The target was pyridoxamine 5'-phosphate oxidase from Actinomycetes. Its binding site combined an acidic helix, the edge of a sheet and a proline-containing loop, a surface with charged groups, nonpolar patches and exposed backbone.

Target sequence: MKLDSAGLEILSGGECLDLLASAPIGRIVFTDRALPAVQPVNFCLLDGNIVIRTAPGSKLAAAARNAVVAFEADDFDVTFRRGWSVTAVGHARAVSEPEEIARLSALPLTPWVPGTHDHFIVMAPEQISGRRLNR

The starting design was a helical minibinder of 77 residues: GREILRAHARMVVRIARARGISPEEAFRVMLSDREEREAFRRKLRSLSPEERREVGRVLNELIDEILEKRRRYRRRR

Predicted complex (target, then binder):
Amino acid sequence: MKLDSAGLEILSGGECLDLLASAPIGRIVFTDRALPAVQPVNFCLLDGNIVIRTAPGSKLAAAARNAVVAFEADDFDVTFRRGWSVTAVGHARAVSEPEEIARLSALPLTPWVPGTHDHFIVMAPEQISGRRLNR
Amino acid sequence: GREILRAHARMVVRIARARGISPEEAFRVMLSDREEREAFRRKLRSLSPEERREVGRVLNELIDEILEKRRRYRRRR
Repeated sequence: MKLDSAGLEILSGGECLDLLASAPIGRIVFTDRALPAVQPVNFCLLDGNIVIRTAPGSKLAAAARNAVVAFEADDFDVTFRRGWSVTAVGHARAVSEPEEIARLSALPLTPWVPGTHDHFIVMAPEQISGRRLNR
Repeated sequence: GREILRAHARMVVRIARARGISPEEAFRVMLSDREEREAFRRKLRSLSPEERREVGRVLNELIDEILEKRRRYRRRR
């Protein structure tokens, strides 16, 4: 078990992906008019990529022009002081190909609001790291 | 394919753990009548009984794989 300078367990890339995949909610960090924006999102992993379902015309969809973004998920139990966090950095793109949209539509992603949400964002986790607190 | 089923297996495990129910019950919960899952439900309905059973076998295999990984991580403490 490897620890960082604060005593937290340093997670392998594989465990980071497994934990990320288990999380119900994540947060995507992107640039909106030169400022950082943070948005909670439902997501899945597919083929090692983070997939988010969104509405057309959203700020996130507009920003996803092969831009560098960050993604974070965590699960922490404050009572038992146990948990983990995972952060990924990579490029995000909006999906435009009808065949890719059809495939992604089969994923178990719940839209934030009722209605047609046929826009998907795909982010490759080019850098991924994580920590676990085991108390 | 198999990676779409893996995404569903992860959701099944998440639901099962959050609600303290079996993976079988969690699968039924996951497939509750919501429009966002209609494409997956339509695909299942289009399959023969034999094909649906094979999908079920693969899904259970993936669920077990996810649960085993979780046990392995905990055992190393």

All structures were predicted, and whether a mutation strengthened, weakened or maintained binding was decided by computation, not measurement. Each variant was made from the best design so far and compared with it. Mutations were always in the binder.

The first variant combined Arg14 to Ile with Glu36 to Arg, and it scored far below the starting design. Arg14, on helix 1, had hydrogen-bonded to the backbone of the target's Ala21, Ser22 and Ala23 and rested against Pro24. Glu36, on helix 3, had lain along the target's Leu109, Thr110 and Pro111. An isoleucine side chain cannot donate hydrogen bonds, and the second mutation reversed a charge, so either could have been responsible. The variant could not be placed reliably on the target, which left its contacts unknown.

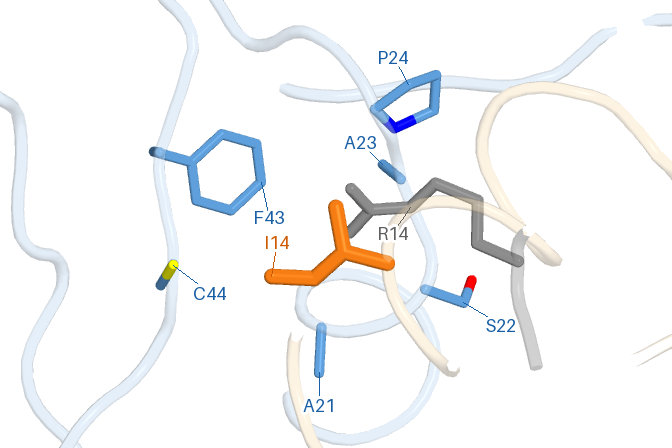
Arg14 to Ile overlaid on the earlier pose, with the old side chain in gray, the new one in orange, and target residues Ala21 to Pro24, Phe43 and Cys44 in blue. Only one of the repeated predictions is pictured each time, with dashes for its possible hydrogen bonds; the text counts only contacts that most of the models share.

Glu3 to Val with Tyr73 to Ile ranked far worse. Glu3, early in helix 1, had sat against the target's Asp47, an acid beside an acid. Tyr73, on helix 4, had leaned on the target's Glu15 and Asp18 and hydrogen-bonded to the latter. Removing a like-charge pair would seem harmless, which made the lost ring and hydroxyl the likelier cause, but the mutations were not separated and no dependable complex emerged.

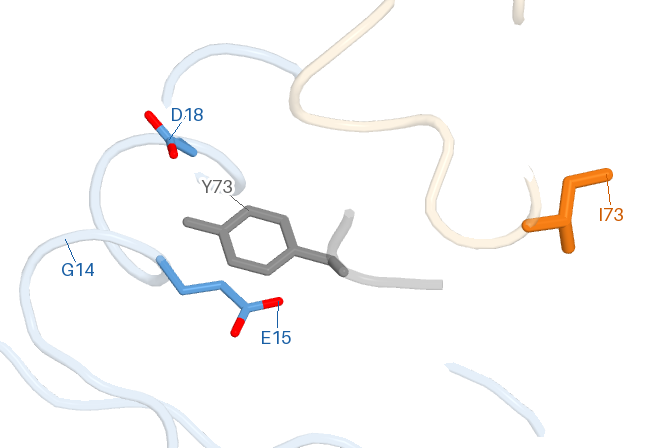
Tyr73 to Ile on the earlier pose, beside the target's Gly14, Glu15 and Asp18.

A variant carrying Phe40 to Glu and Arg77 to Leu was predicted to bind more weakly. Phe40, on helix 3, had only grazed the target's Ala106, and the terminal Arg77 had no consistent partner. Those contacts did little to explain the drop, and the new binding position was uncertain. Exchanging an aromatic ring for a charge may have disturbed the binder's own packing.

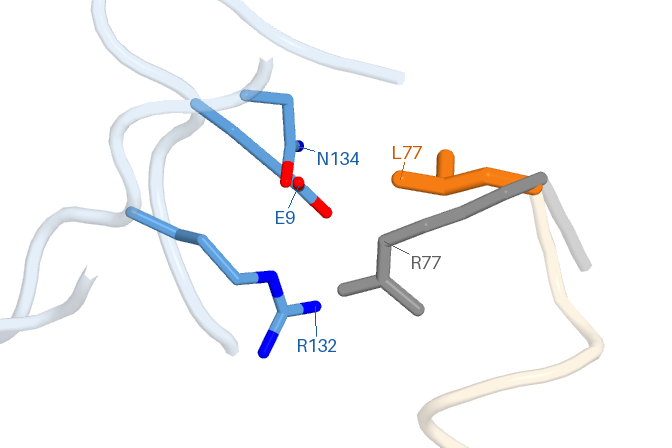
Arg77 to Leu, with the target's Glu9, Arg132 and Asn134.

With His8 to Trp and Arg14 to Val, the design scored far below the start. His8, on helix 1, had formed a hydrogen bond to the backbone of the target's Ala106 while fitting against Leu107 and Pro108. Tryptophan may have been too bulky there, and valine had neither the reach nor the polar tip of Arg14. Both of the helix's links to target backbone were thus altered at once, and the modelling found no clear way to seat the binder.

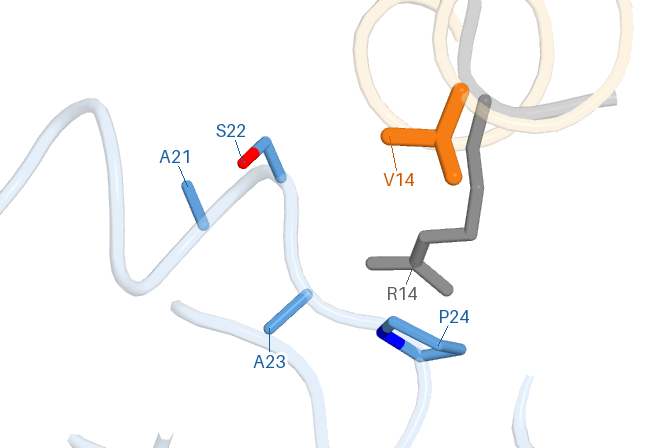
Arg14 to Val on the earlier pose, facing the target's Ala21, Ser22, Ala23 and Pro24.

Arg10 to Phe together with Met11 to Ala also ranked far worse. These neighbours on helix 1 had touched different parts of the target, Arg10 meeting Ala21 and Met11 meeting Pro108. Alanine would give up most of methionine's nonpolar contact with the proline ring, while phenylalanine replaced a flexible, charged chain with a rigid ring. Without a trustworthy model of the complex, neither effect could be singled out.

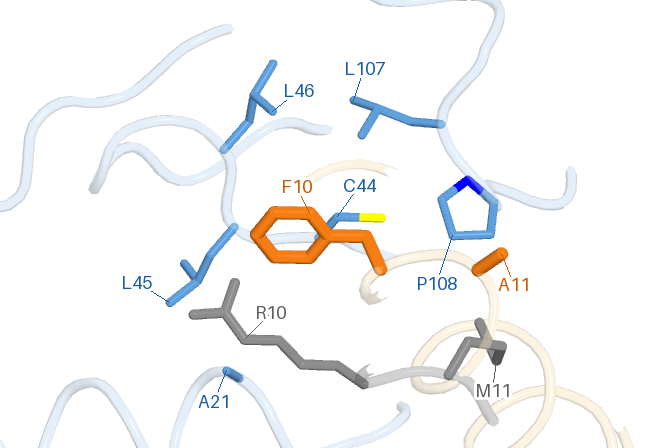
Arg10 to Phe and Met11 to Ala on the earlier pose, among target residues including Ala21, Cys44, Leu46 and Pro108.

Pairing Ala7 to Leu with Arg77 to Lys gave much weaker predicted binding. Ala7, on helix 1, had sat directly against the target's Pro108, whereas Arg77 had made no lasting contact and its replacement kept the charge. A plausible reading was that leucine crowded a spot with room for little more than a methyl group, although the variant's placement was too uncertain to confirm it.

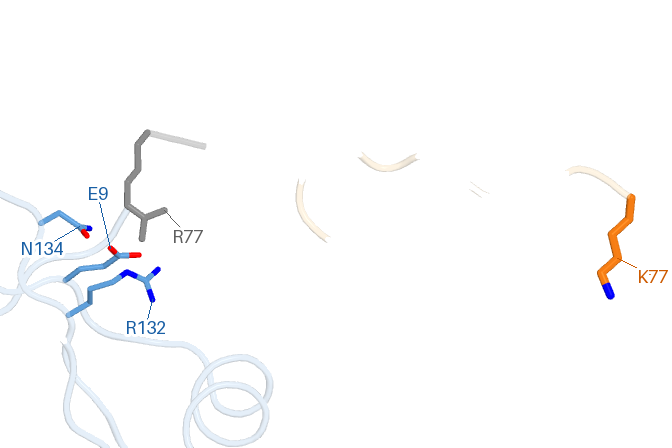
Arg77 to Lys on the earlier pose, with the target's Glu9, Arg132 and Asn134.

His8 to Met and Arg14 to Lys, made together, scored far below the starting design. Methionine could not be expected to reproduce histidine's hydrogen bond to the target's Ala106. Lysine kept the positive charge, but it is shorter than arginine and lacks the flat guanidinium group that can engage several backbone carbonyls at once. No well-defined complex resulted, so in this pairing the charge alone was not enough.

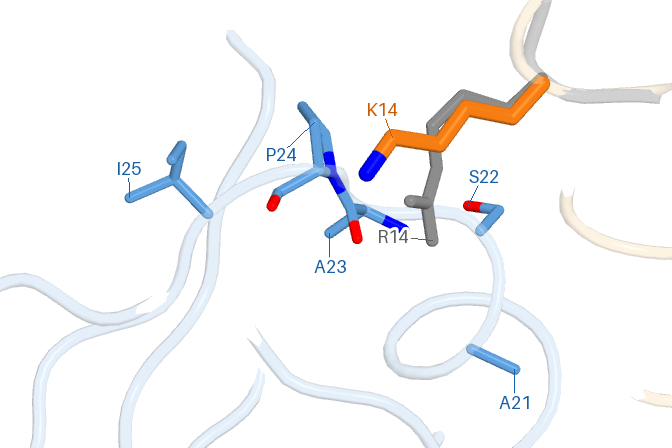
Arg14 to Lys on the earlier pose, next to target residues Ala21 to Ile25.

The next variant, Glu3 to Asp with Ile4 to Val, ranked far worse. On helix 1, Ile4 had nestled among the target's Leu46, Ala106 and Leu107, and Glu3 had adjoined its Asp47. Each mutation removed just one carbon, yet the binder no longer had a convincing position. Valine may have underfilled the nonpolar patch, while aspartate retained the like charge on a shorter tether.

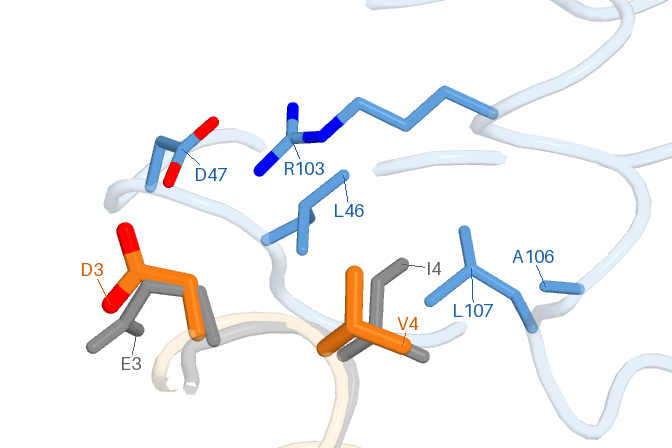
Ile4 to Val and Glu3 to Asp on the earlier pose, with the target's Leu46, Asp47, Arg103, Ala106 and Leu107.

Glu36 to Asp plus Lys69 to Leu was predicted to bind much more weakly. Lys69, on helix 4, had formed a salt bridge with the target's Asp18, which leucine cannot do. Aspartate at position 36 would also have less reach toward the target's loop from Leu109 to Pro111. Either loss might have mattered, and the prediction gave no reliable new contacts to decide between them.

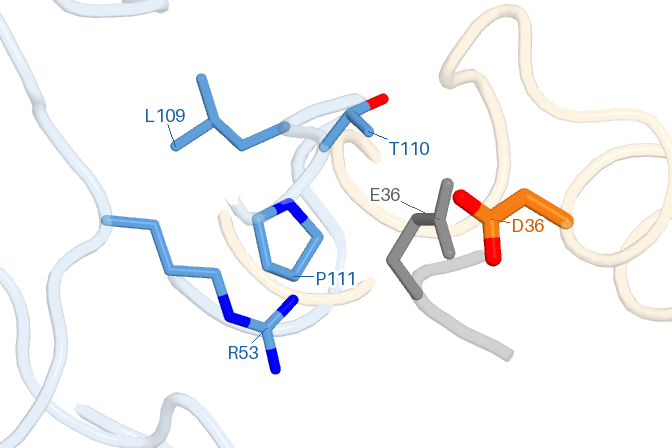
Glu36 to Asp on the earlier pose, near the target's Arg53, Leu109, Thr110 and Pro111.

When His8 to Tyr was combined with Arg14 to Val, the variant ranked far worse. Tyrosine's polar group lies farther out than histidine's, probably a poor match for the bond to the target's Ala106, and valine again offered no side-chain donor to the backbone around its Ala21. As with the earlier tryptophan and valine pair, the binding position was unresolved.

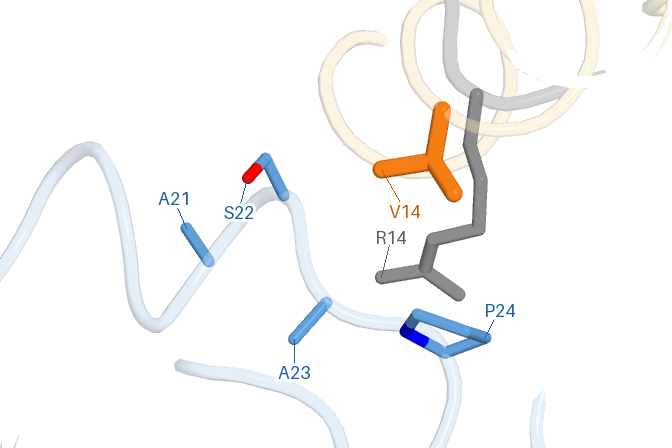
Arg14 to Val on the earlier pose, alongside target residues Ala21 to Pro24.

Arg14 to Ile by itself scored far below the start. This one mutation was sufficient to leave the binder without a dependable position, most likely because the hydrogen bonds to the target's Ala21, Ser22 and Ala23 had anchored helix 1. It also meant that the first variant's result said little about Glu36 to Arg.

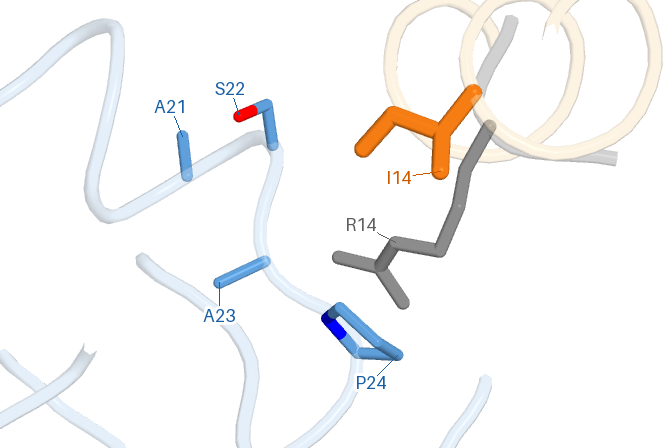
Arg14 to Ile on the earlier pose, opposite the target's Ala21, Ser22, Ala23 and Pro24.

For Arg14 to Met with Glu36 to Leu, predicted binding was much weaker. Methionine is long and flexible like arginine but has no side-chain donor for the target's backbone, so length did not appear to be a substitute. Leucine removed a charge beside the target's Leu109, Thr110 and Pro111, but its effect could not be read with Arg14 also gone and the complex poorly defined.

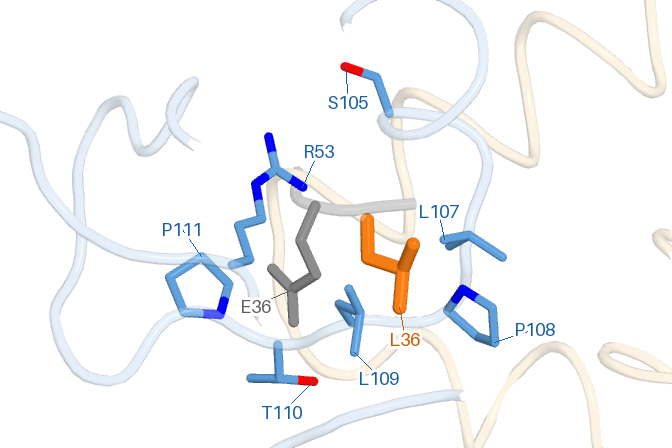
Glu36 to Leu on the earlier pose, with the target's Arg53, Ser105 and Leu107 to Pro111.

His8 to Phe, as a single mutation, ranked far worse. Phenylalanine kept a ring that might have rested on the target's Leu107 and Pro108, but it is larger than histidine and has no nitrogen for the hydrogen bond to Ala106. The binder could not be positioned with any certainty, suggesting that histidine's polarity, compactness or both mattered in the starting design.

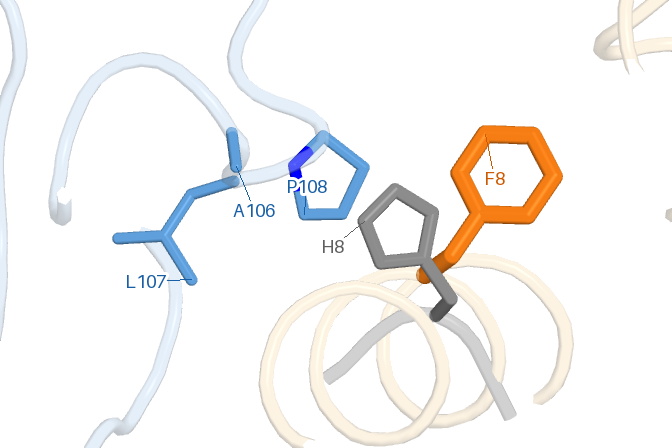
His8 to Phe on the earlier pose, against the target's Ala106, Leu107 and Pro108.

Arg10 to Tyr with Ser46 to Met scored above the starting design and became the best design so far. Where Arg10 had touched the target's Ala21, tyrosine covered both Ala21 and Ser22, plausibly because a flat ring lies well over such small residues. Position 46, on helix 3, had no persistent target contact before or after, though methionine might have helped by favoring the helix. The gain belonged to the pair. It also hinted that the earlier variant with Phe10 had suffered from losing Met11, or from lacking tyrosine's hydroxyl, more than from having a ring.

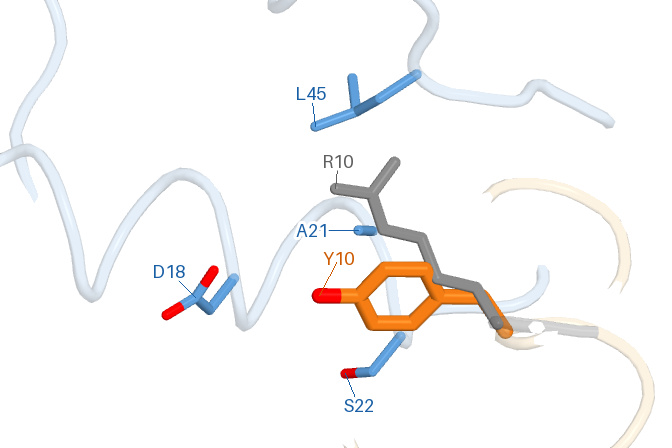
Arg10 to Tyr, with the target's Asp18, Ala21, Ser22 and Leu45.

Glu36 to Leu and Arg70 to Leu were added to that design, and the variant ranked better, so both were kept. Glu36 had been touching the target's Thr110 and Pro111, whereas leucine settled against Pro108, a suitable nonpolar partner. On helix 4, Arg70 had lacked a regular contact, and Leu70 reached the target's Ser22. Elsewhere, Tyr10 gained a hydrogen bond to the target's Asp18, and Arg14 drew against its Ser22 and Ala23. In exchange, Ala7 lost touch with the target's Pro108, and His8 lost both its bond to Ala106 and its contact with Leu107. The added nonpolar contact may have outweighed these losses, though neither leucine was tested alone. Leu36 had appeared earlier with Arg14 to Met, and the contrast pointed to the missing arginine as that variant's likely problem.

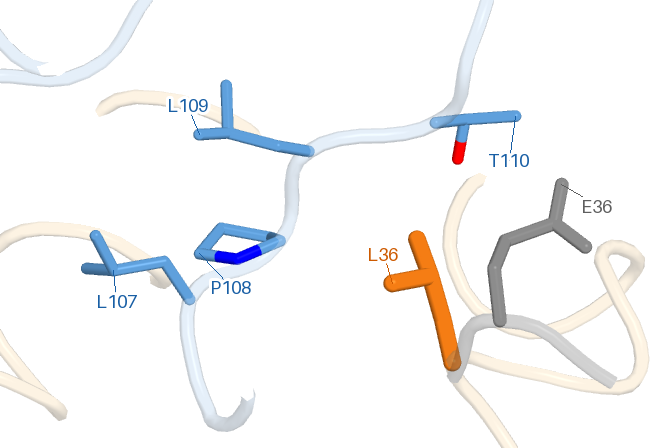
Glu36 to Leu, with the previous binder overlaid on the new pose beside target residues Leu107 to Thr110.

Lys43 to Phe was predicted to bind much more tightly than the best design so far, and it was carried forward. The lysine, on helix 3, had made no stable contact, and the phenylalanine only brushed the target's Ala106, too little to explain so large a gain. Other contacts shifted, however. Glu3 again met the target's Asp47, Ala7 returned to its Pro108, and His8 recovered the hydrogen bond to its Ala106. Meanwhile Ile4 left the target's Leu46, Tyr10 lost the bond to Asp18, and Arg14 stopped resting against the target's own Phe43. The new ring may have acted indirectly, by firming up the binder's helices and changing how helix 1 was seated.

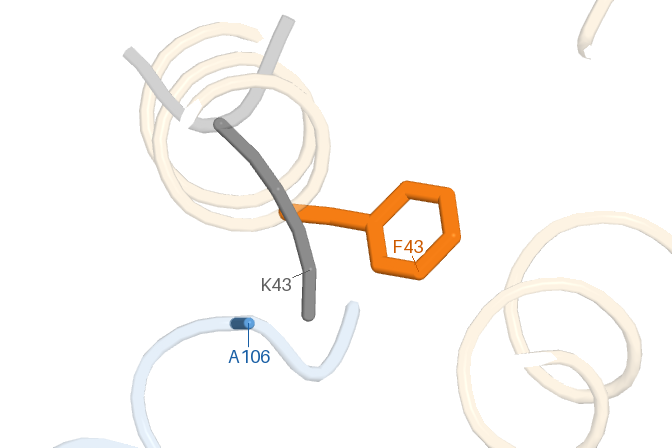
Lys43 to Phe, with the previous binder overlaid on the new pose near the target's Ala106.

Asp33 to Gln ranked about level with the best design so far and was not kept. Asp33, in a binder loop, had made only glancing contact with the target's Thr110, and glutamine found no regular partner. This fitted a position at the rim of the interface where the charge contributed little.

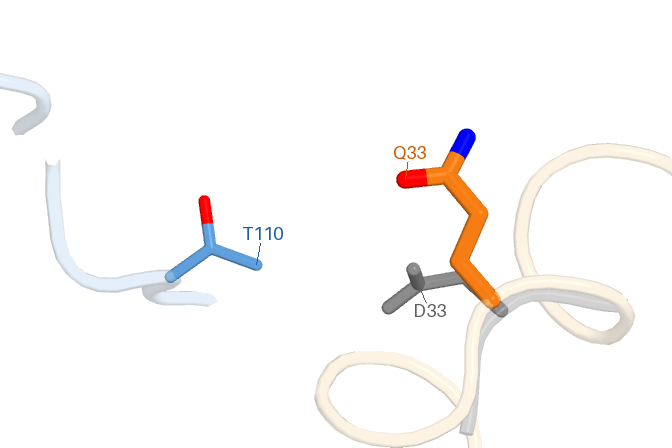
Asp33 to Gln, with the target's Thr110.

The best design overall carried Arg10 to Tyr, Glu36 to Leu, Lys43 to Phe, Ser46 to Met and Arg70 to Leu. It ranked far better than the start, and its interface was predicted with confidence.

Final sequence: GREILRAHAYMVVRIARARGISPEEAFRVMLSDRELREAFRRFLRMLSPEERREVGRVLNELIDEILEKLRRYRRRR

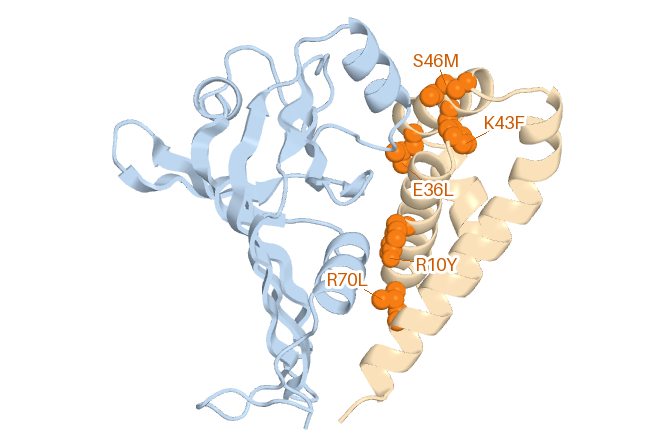
The whole final complex, with the target in pale blue, the binder in pale orange and the side chains that differ from the start as orange spheres.

The predictions favored a binder whose first helix held the target's exposed backbone through Arg14 and His8, the residues whose importance was shown by single mutations. In the final model, Arg14 hydrogen-bonded to the backbone of the target's Ala21, Ala23 and Phe43, and His8 to that of Ala106. Nonpolar side chains covered the target's stretch from Ala106 to Pro108, namely Ile4, a small Ala7, Met11 and Leu36, while Tyr10 lay over its Ala21 and Ser22 and Leu70 met Ser22. The target's acidic helix was matched by Lys69, in a salt bridge with Asp18, and by the ring and hydroxyl of Tyr73. Support for these positions came from paired mutations and was less certain. The binder's Glu35 against Pro111, Arg42 on the Ser105 backbone and Arg76 in salt bridges with Glu9 and Glu15 also featured in the model, but were never varied.

The predictions also strongly favored phenylalanine over lysine at binder position 43, despite its slight contact with the target. They disfavored every variant that replaced Arg14 or His8, even with a similar residue. More tentatively, they argued against enlarging Ala7, shortening Ile4 or Met11, putting a charge in place of Phe40, and exchanging Lys69 or Tyr73 for aliphatic side chains.